Editing a nanobody against an AraC family transcriptional regulator

The target is an AraC family transcriptional regulator from Lachnospiraceae, and the binder is a nanobody. Both chains are numbered sequentially as shown, not by an antibody scheme.

Target sequence: MPDLTKHNIPVAVINIIEWIRLYYNQPLTVQELAEMFGYNPTYLSSLFKKYTGYPLINYINRTRIAISKNLLINDITLKVRTIGKLCGFQDEKLFMKVFKKIEGITPTQYRDTFSHKHMNR
Starting nanobody sequence: QVQLQESGGGLVQAGGSLRLSCAASERSLKLYAVGWFRQAPGREREFLAQILPYGGKTYYAESVKDRTTISRDNAKNTVYLEMNNLNADDTGIYFCAAERPRFSRPRGEYDYWGQGTQVTVSS

Predicted structure:
């Protein structure tokens, strides 16, 4: 999580980060988040990239992938497609594509590689 | 700003049901916690029900929970209150209210209020 206290980060960016943490598994849209603060969606996404390093939609996807990694290794009985849905992805293909883009390996490969490190999961 | 408009009030017979609507303009209500309240003449405004953002969790006042349902239709930008088994004590002005998006759990601090819709229960 970026250090939100060091750089005079706009309140809108801080608030949207926290909103995403609360509601990552819901149908978030950049347009509706921008409207919450009275911003143009393109401007908000650029603002997000400036302060977080990622456009807003990519930040949402990265948050979802981070949660999915936890589910993959801590609940080995959950199917990969179910984990994608629980994390807010509309379909399994999108989840797999975004996961591999961010992590470099598939969700199944991630689970196979890292589940041994959690001993009781 | 969020502008809220209640509808569906009017005269209802005792034992009957009501279905109130809370529609918003200019903003998407799905981002807001929305509550329903009522106020009888000479009494304080009473909380009835709350629904959290999106297709979120619902909460009800104990006095009405067994006969009340709050729901939302995000495609219509509308939140509903349904209440069954009405009696004379249900007479009053019914308000919907919205809490601005928060960075923690909603606190029940509603920032935007509708003008209210009158419900009158006759015997």
């Amino acid at each position: 999580m970026p250090d939100l206290t060091k750089h005079n980060i706009p309140v809108a960016v801080i608030n949207i980060i926290e909103w995403i943490r609360l509601y990552y598994n819901q149908p978030l849209t950049v347009q509706e988040l921008a409207e919450m603060f009275g911003y143009n969606p393109t401007y908000l996404s650029s603002l997000f990239k400036k302060y977080t390093g990622y456009p807003l939609i990519n930040y949402i996807n990265r948050t979802r992938i981070a949660i999915s990694k936890n589910l993959l290794i801590n609940d080995i009985t959950l199917k990969v497609r179910t984990i994608g849905k629980l994390c807010g992805f509309q379909d399994e293909k999108l989840f797999m594509k975004v996961f591999k883009k961010i992590e470099g390996i598939t969700p199944t490969q991630y689970r196979d590689t890292f589940s041994h490190k959690h001993m009781n999961r | 700003q969020v502008q809220l408009q209640e509808s569906g009030g009017g005269l209802v017979q005792a034992g009957g049901s009501l279905r109130l609507s809370c529609a918003a303009s200019e903003r998407s209500l799905k981002l807001y916690a929305v509550g329903w309240f009522r106020q009888a003449p000479g009494r304080e405004r009473e909380f009835l029900a709350q629904i959290l953002p999106y297709g979120g969790k619902t909460y009800y006042a104990e006095s009405v929970k067994d006969r009340t349902t709050i729901s939302r239709d995000n495609a219509k930008n509308t939140v509903y209150l349904e209440m069954n088994n009405l009696n004379a004590d249900d007479t009053g002005i019914y308000f919907c209210a919205a809490e601005r998006p928060r960075f923690s759990r909603p606190r029940g601090e509603y920032d935007y209020w509708g003008q209210g819709t009158q419900v009158t229960v006759s015997s």

Every structure and outcome here is computed: better and worse reflect predicted interface scores, not measured affinities.

1. State whether P101→I, in the nanobody's third binding loop (CDR3), is favourable or unfavourable for predicted binding. Result: Favourable, and plainly so in the prediction. P101 rests against the target's W19 and M36. I101 keeps W19 but gives up M36, so the replacement's own contacts don't explain the gain. Its neighbours do more: the binder's R102 now packs against F37, while F103 reaches L22 and forms a backbone hydrogen bond to N15. Those additions may account for the improvement. I101 is carried forward into the parent sequence.

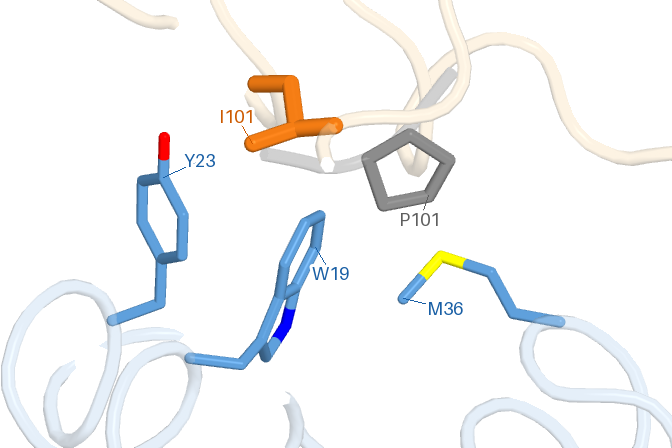
Close-up of P101→I near target residues W19, Y23 and M36, with the old side chain in gray, the new one in orange and the target in blue. Here and below, any dashes link polar atoms that lie close in one sampled model; the text goes by what most predictions agree on, which may be fewer bonds.

2. R27→M + R102→K + F103→I: keep or toss, going by predicted binding? Result: Toss; predicted binding worsens by a large margin, and the model no longer settles on a reliable placement. In the parent sequence, R27 in the first loop (CDR1) only grazes the target's E35. R102 does more, with a side-chain hydrogen bond to the backbone of M36 and packing on F37. F103 sits among N15, E18, W19 and L22. Isoleucine is still greasy but has no aromatic ring, which may matter in that pocket. With three replacements made together, though, the blame can't be assigned.

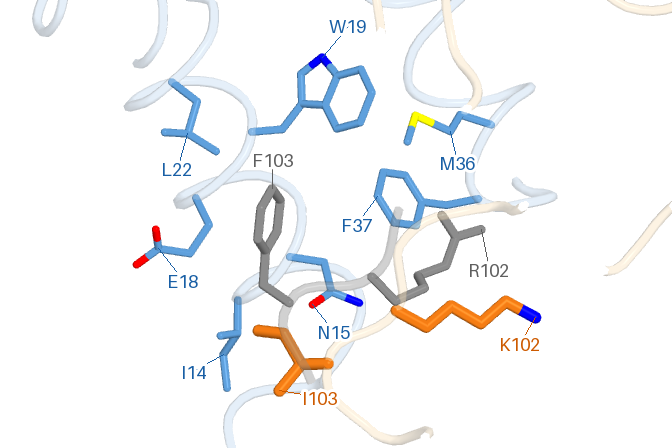
Close-up of F103→I and R102→K near target residues N15, W19, L22, M36 and F37.

3. Real talk, is R100→W + F103→W bad news for predicted binding? Result: Yes, predicted binding suffers badly, and no trustworthy arrangement of the two chains remains. Both positions are in CDR3. R100 has only a light touch on the target's M36, so little is given up there. F103 is well buried against N15, E18, W19 and L22, and tryptophan is bulkier than phenylalanine. Crowding at 103 is one possible reason, but the trial doesn't separate the two replacements. The parent sequence stays as it was.

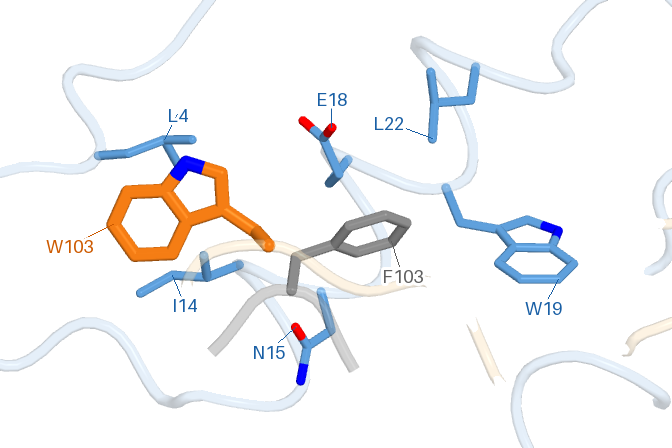
Close-up of F103→W near target residues N15, E18, W19 and L22.

4. State whether L31→W, in CDR1, is favourable or unfavourable for predicted binding. Result: Unfavourable, by a wide margin in the prediction. L31 packs against the target's E32 and M36, a site that is part acidic and part greasy. Tryptophan is also hydrophobic but much larger, and with it the modelled complex loses its definite pose. Since this is a single replacement, the result belongs to it, at least in this parent sequence. The larger side chain may not be accommodated with the present neighbours, but there are no dependable new contacts to show why.

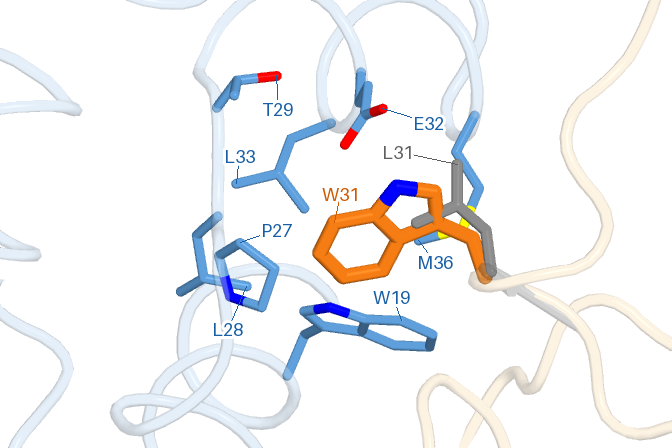
Close-up of L31→W, laid onto the earlier design's pose, near target residues W19, E32 and M36.

5. Y54→F: keep or toss, going by predicted binding? Result: Toss; predicted binding worsens greatly, and the docked arrangement becomes unreliable. Y54, in the second loop (CDR2), hydrogen-bonds to the target's W19 and packs against W19, Y23, Q26 and L28. Phenylalanine keeps the aromatic ring and lacks only the hydroxyl group. That makes this a clean comparison, and it suggests that the ring alone isn't enough here and that the polar group matters. Y54 stays.

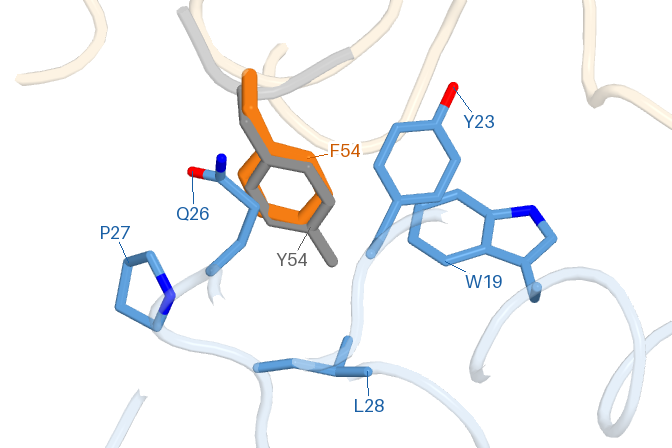
Close-up of Y54→F near target residues W19, Y23, Q26 and L28.

6. Real talk, is L31→K + I101→P + S104→G bad news for predicted binding? Result: Yes, predicted binding falls sharply, with no credible pose left. L31 packs on the target's E32 and M36. Lysine could suit the acidic E32 but is a poorer match for the greasy M36. I101→P undoes the earlier replacement and puts at risk the packing on W19. S104 makes only faint contact with V11 and N15, so it looks the least exposed to loss. The three replacements came together, so none can be singled out.

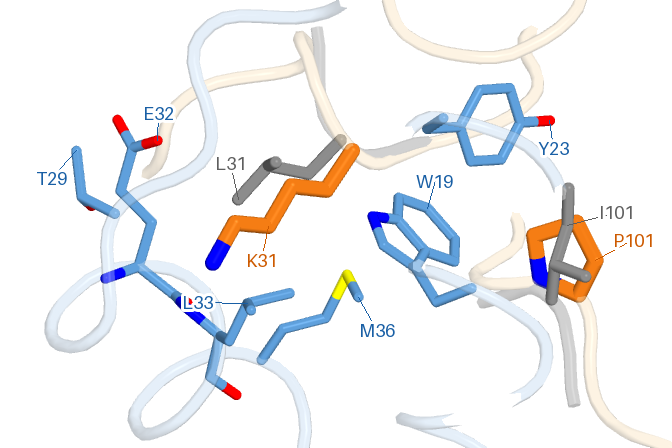
Close-up of I101→P and L31→K, laid onto the earlier design's pose, near target residues W19, E32 and M36.

7. State whether Y54→H + S104→F is favourable or unfavourable for predicted binding. Result: Unfavourable, with a large predicted drop and no stable placement in the model. Y54 holds the hydrogen bond to the target's W19 and the packing on W19, Y23, Q26 and L28. Histidine is aromatic and polar, but smaller than tyrosine, so it may not fill the same space. S104 touches V11 and N15 only lightly, and phenylalanine adds considerable bulk there. Either replacement, or both, could be responsible.

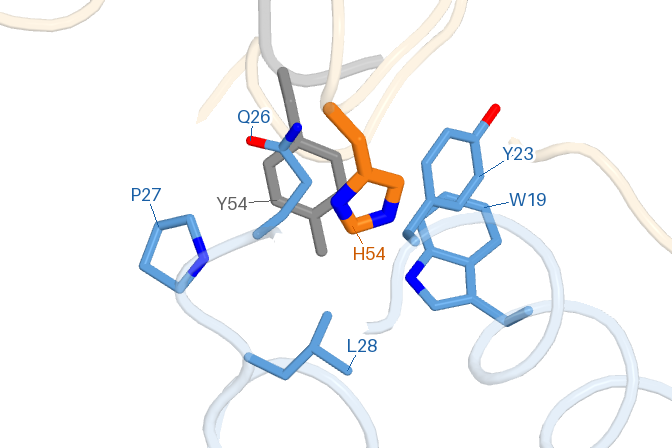
Close-up of Y54→H, laid onto the earlier design's pose, near target residues W19, Y23, Q26 and L28.

8. I101→L: keep or toss, going by predicted binding? Result: Toss; predicted binding worsens plainly, though the complex keeps its pose. Leucine has the same size and much the same greasiness as isoleucine, and it still packs against the target's W19. What disappears is next door: the binder's R102 no longer packs on F37. The two side chains differ in where they branch, so shape may be what counts, perhaps through its effect on the neighbouring arginine. I101 stays.

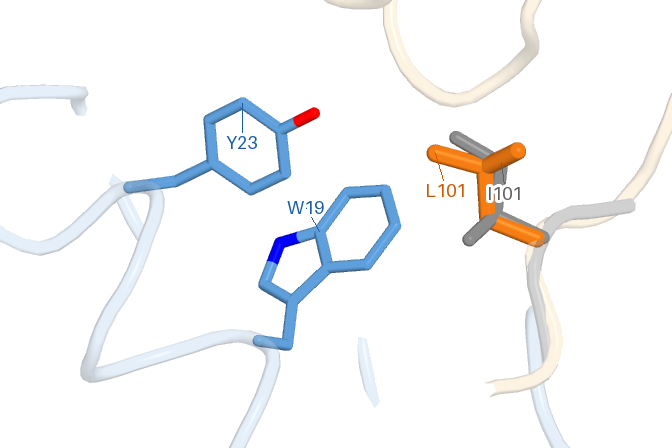
Close-up of I101→L near target residues W19 and Y23.

9. Real talk, is P53→Y bad news for predicted binding? Result: Yes, very bad: predicted binding drops steeply and the model can't place the binder with any certainty. P53 sits in CDR2 beside Y54 and packs against the target's W19 and Y23. Tyrosine might seem a natural partner for two aromatic residues, but it is far bulkier than proline. A compact side chain may be needed at this spot. This was a single replacement, so the loss is its own.

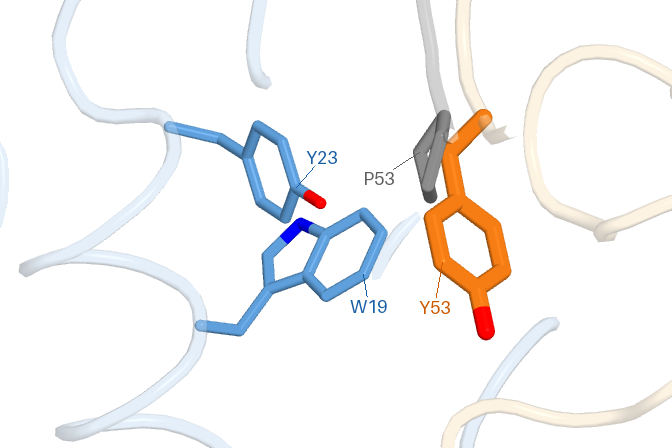
Close-up of P53→Y near target residues W19 and Y23.

10. State whether S28→T, in CDR1, is favourable or unfavourable for predicted binding. Result: Neither; it looks neutral in the prediction. S28 has no lasting contact with the target. T28 comes just close enough to brush E32 and E35, two acidic residues. Threonine is small and uncharged, much like serine, so it probably has little to offer that acidic pair. The replacement isn't carried forward, and S28 remains in the parent sequence.

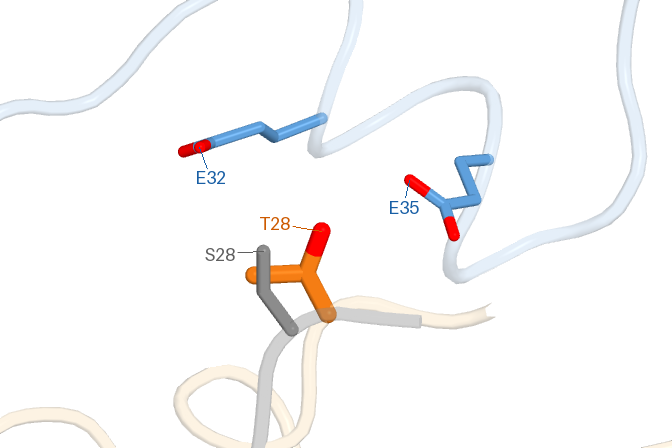
Close-up of S28→T near target residues E32 and E35.

11. L31→W + F103→W: keep or toss, going by predicted binding? Result: Toss; predicted binding is much worse, and the binder has no dependable position on the target. L31 packs on E32 and M36, while F103 packs on N15, E18, W19 and L22 and makes its backbone hydrogen bond to N15. L31→W had already failed alone in this same parent sequence, so a second tryptophan doesn't rescue it. Whether F103→W does harm of its own can't be told from this pair.

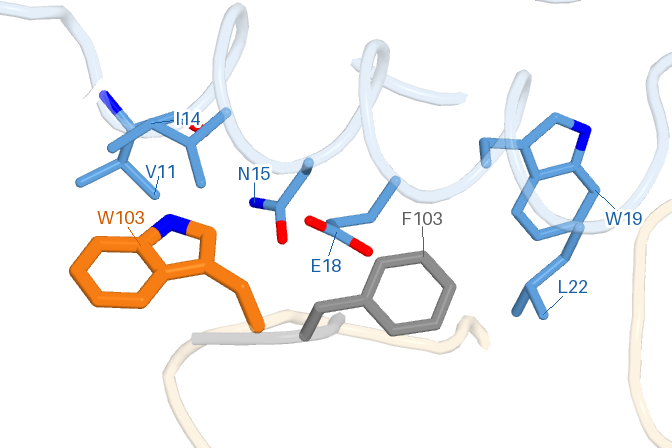
Close-up of F103→W, laid onto the earlier design's pose, near target residues N15, E18, W19 and L22.

12. Real talk, is Y54→R bad news for predicted binding? Result: Yes, predicted binding collapses, and the computed pose goes with it. Y54 offers a ring and a hydroxyl group to the target's W19, Y23, Q26 and L28. Arginine is long and can hydrogen-bond, but it carries a positive charge and has no aromatic ring. No acidic residue is among the contacts Y54 makes, so the charge probably finds no obvious partner there. Tyrosine keeps its place.

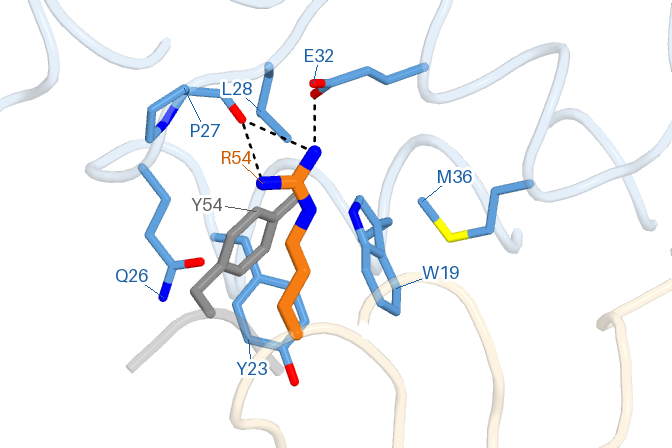
Close-up of Y54→R near target residues W19, Y23, Q26 and L28.

13. State whether S28→K + L31→W + L52→E is favourable or unfavourable for predicted binding. Result: Favourable, with a plain predicted improvement. K28 forms a salt bridge with the target's E32, where S28 had no steady contact; opposite charges suit each other. W31 packs on E32 and M36, as L31 did, and adds E35. E52, in CDR2, only skims Y23, as L52 did. There are losses too: Y54 leaves L28 and R102 leaves F37. L31→W failed alone, so its new companions seem to matter, though which one can't be said. All three replacements are carried forward.

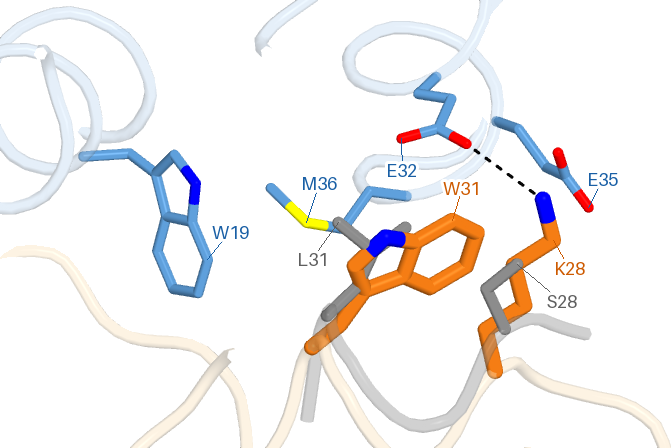
Close-up of L31→W and S28→K near target residues W19, E32, E35 and M36.

14. P53→Q + Y54→F + R105→K: keep or toss, going by predicted binding? Result: Toss; predicted binding is far worse, with no pose worth reading. P53 packs on the target's W19 and Y23. Y54 hydrogen-bonds to W19 and packs on W19, Y23 and Q26. R105, in CDR3, has no steady contact. Y54→F was just as damaging alone in the earlier parent sequence, so losing the hydroxyl group may weigh heavily again. The share owed to P53→Q or R105→K is unknown.

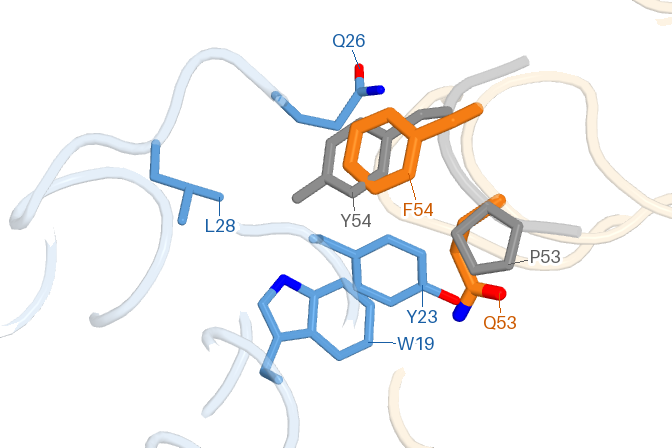
Close-up of Y54→F and P53→Q near target residues W19, Y23 and Q26.

15. Real talk, is R27→F + Y54→S bad news for predicted binding? Result: Yes, predicted binding suffers heavily, and the modelled complex loses its definition. In the current parent sequence, R27 is a real contributor: its side chain hydrogen-bonds to the backbone of the target's E35 and M36 and also packs on M36. Phenylalanine can't make such hydrogen bonds through its side chain. Serine at 54 keeps a hydroxyl group but has no ring to cover W19, Y23 and Q26. Both losses are plausible causes, and the trial doesn't divide them.

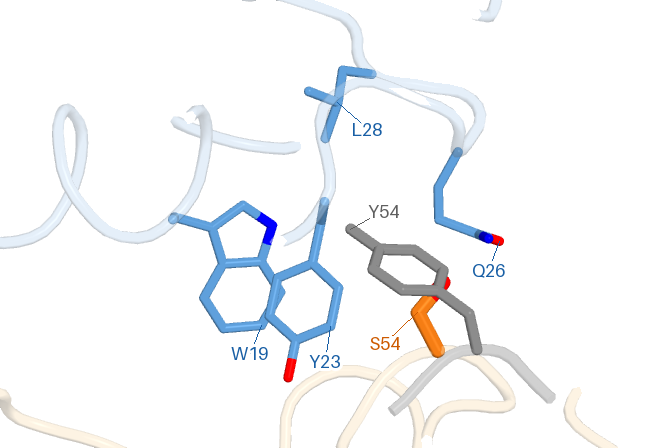
Close-up of Y54→S near target residues W19, Y23 and Q26.

16. State whether W31→I + I101→P is favourable or unfavourable for predicted binding. Result: Unfavourable, by a large predicted margin, although this time the contacts can still be read. I31 packs on the target's W19, E32 and M36 but loses E35, which W31 had covered. P101 keeps W19 and loses M36 and F37. The backbone hydrogen bond from F103 to N15 goes as well, while Y54 regains L28. Smaller side chains covering less of the target may be part of the reason, but the two replacements can't be told apart.

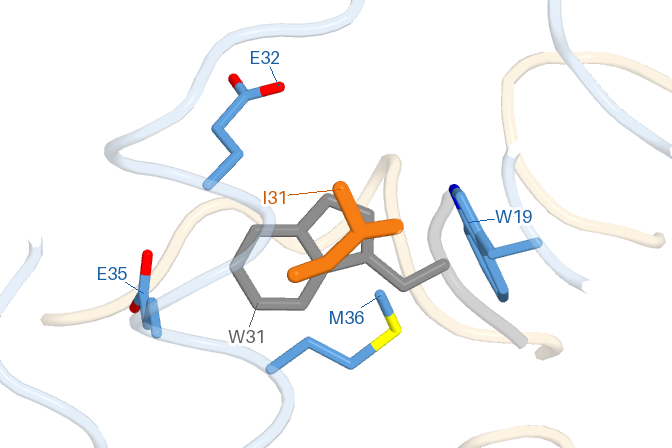
Close-up of W31→I near target residues W19, E32, E35 and M36.

17. R100→W + S104→G: keep or toss, going by predicted binding? Result: Keep; predicted binding improves plainly. R100 had no steady contact, whereas W100 packs against the target's M36 and F37, a good match of greasy, bulky surfaces. S104 had no steady contact and G104 has none either. Elsewhere, E52 gains a hydrogen bond to Y23, while I101 stops packing on W19 and F103 on N15. The new tryptophan contacts probably help, but the glycine's share isn't isolated. Both replacements are carried forward.

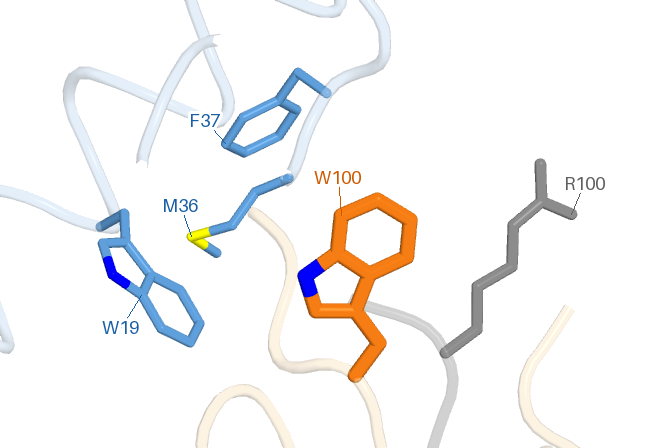
Close-up of R100→W near target residues W19, M36 and F37.

The last parent sequence is the best design overall. It carries S28→K, L31→W, L52→E, R100→W, P101→I and S104→G, and it is predicted to be far better than the start, with moderate confidence in its modelled interface.

Final nanobody sequence: QVQLQESGGGLVQAGGSLRLSCAASERKLKWYAVGWFRQAPGREREFLAQIEPYGGKTYYAESVKDRTTISRDNAKNTVYLEMNNLNADDTGIYFCAAEWIRFGRPRGEYDYWGQGTQVTVSS

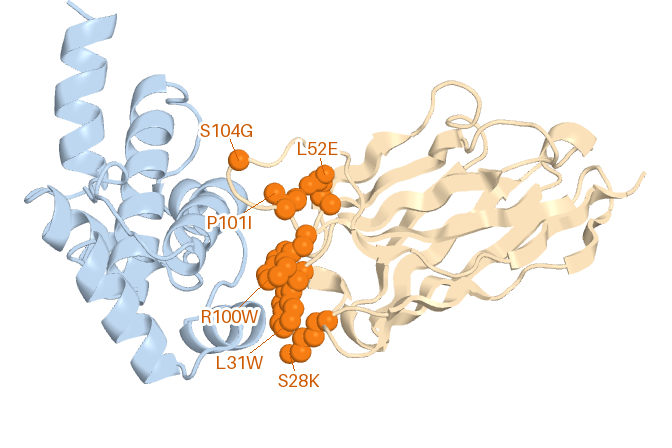
The whole final complex, with the target in pale blue, the nanobody in pale orange and the side chains that differ from the start as orange spheres.

What this target wants from a binder

The predictions favor a compact, specific anchor in CDR2. Position 54 wants tyrosine, for its ring and its hydroxyl group together, against the target's W19, Y23 and Q26; phenylalanine and arginine each failed there alone. Beside it, proline at 53 suits W19 and Y23, and tyrosine is too much.

CDR1 faces the acidic E32 and E35, so positive charge is expected to help: K28 and K30 both form salt bridges there in the final model. R27 appears worth keeping for its hydrogen bond to the backbone of M36, though it was only ever replaced in company. At 31, tryptophan covers E32, E35 and M36, but it did well only alongside K28 and E52, and failed without them.

In CDR3, the predictions favor a large aromatic at 100 against M36 and F37, though W100 succeeded only with G104 and failed when paired with W103. Position 103 seems to want phenylalanine, near I14, N15 and E18; isoleucine and tryptophan failed, but never on their own. Isoleucine at 101 is preferred to leucine and proline, for reasons the contacts only partly show. The main things to avoid are bulk at 53, any loss of tyrosine at 54, and judging a tryptophan without regard to its neighbours.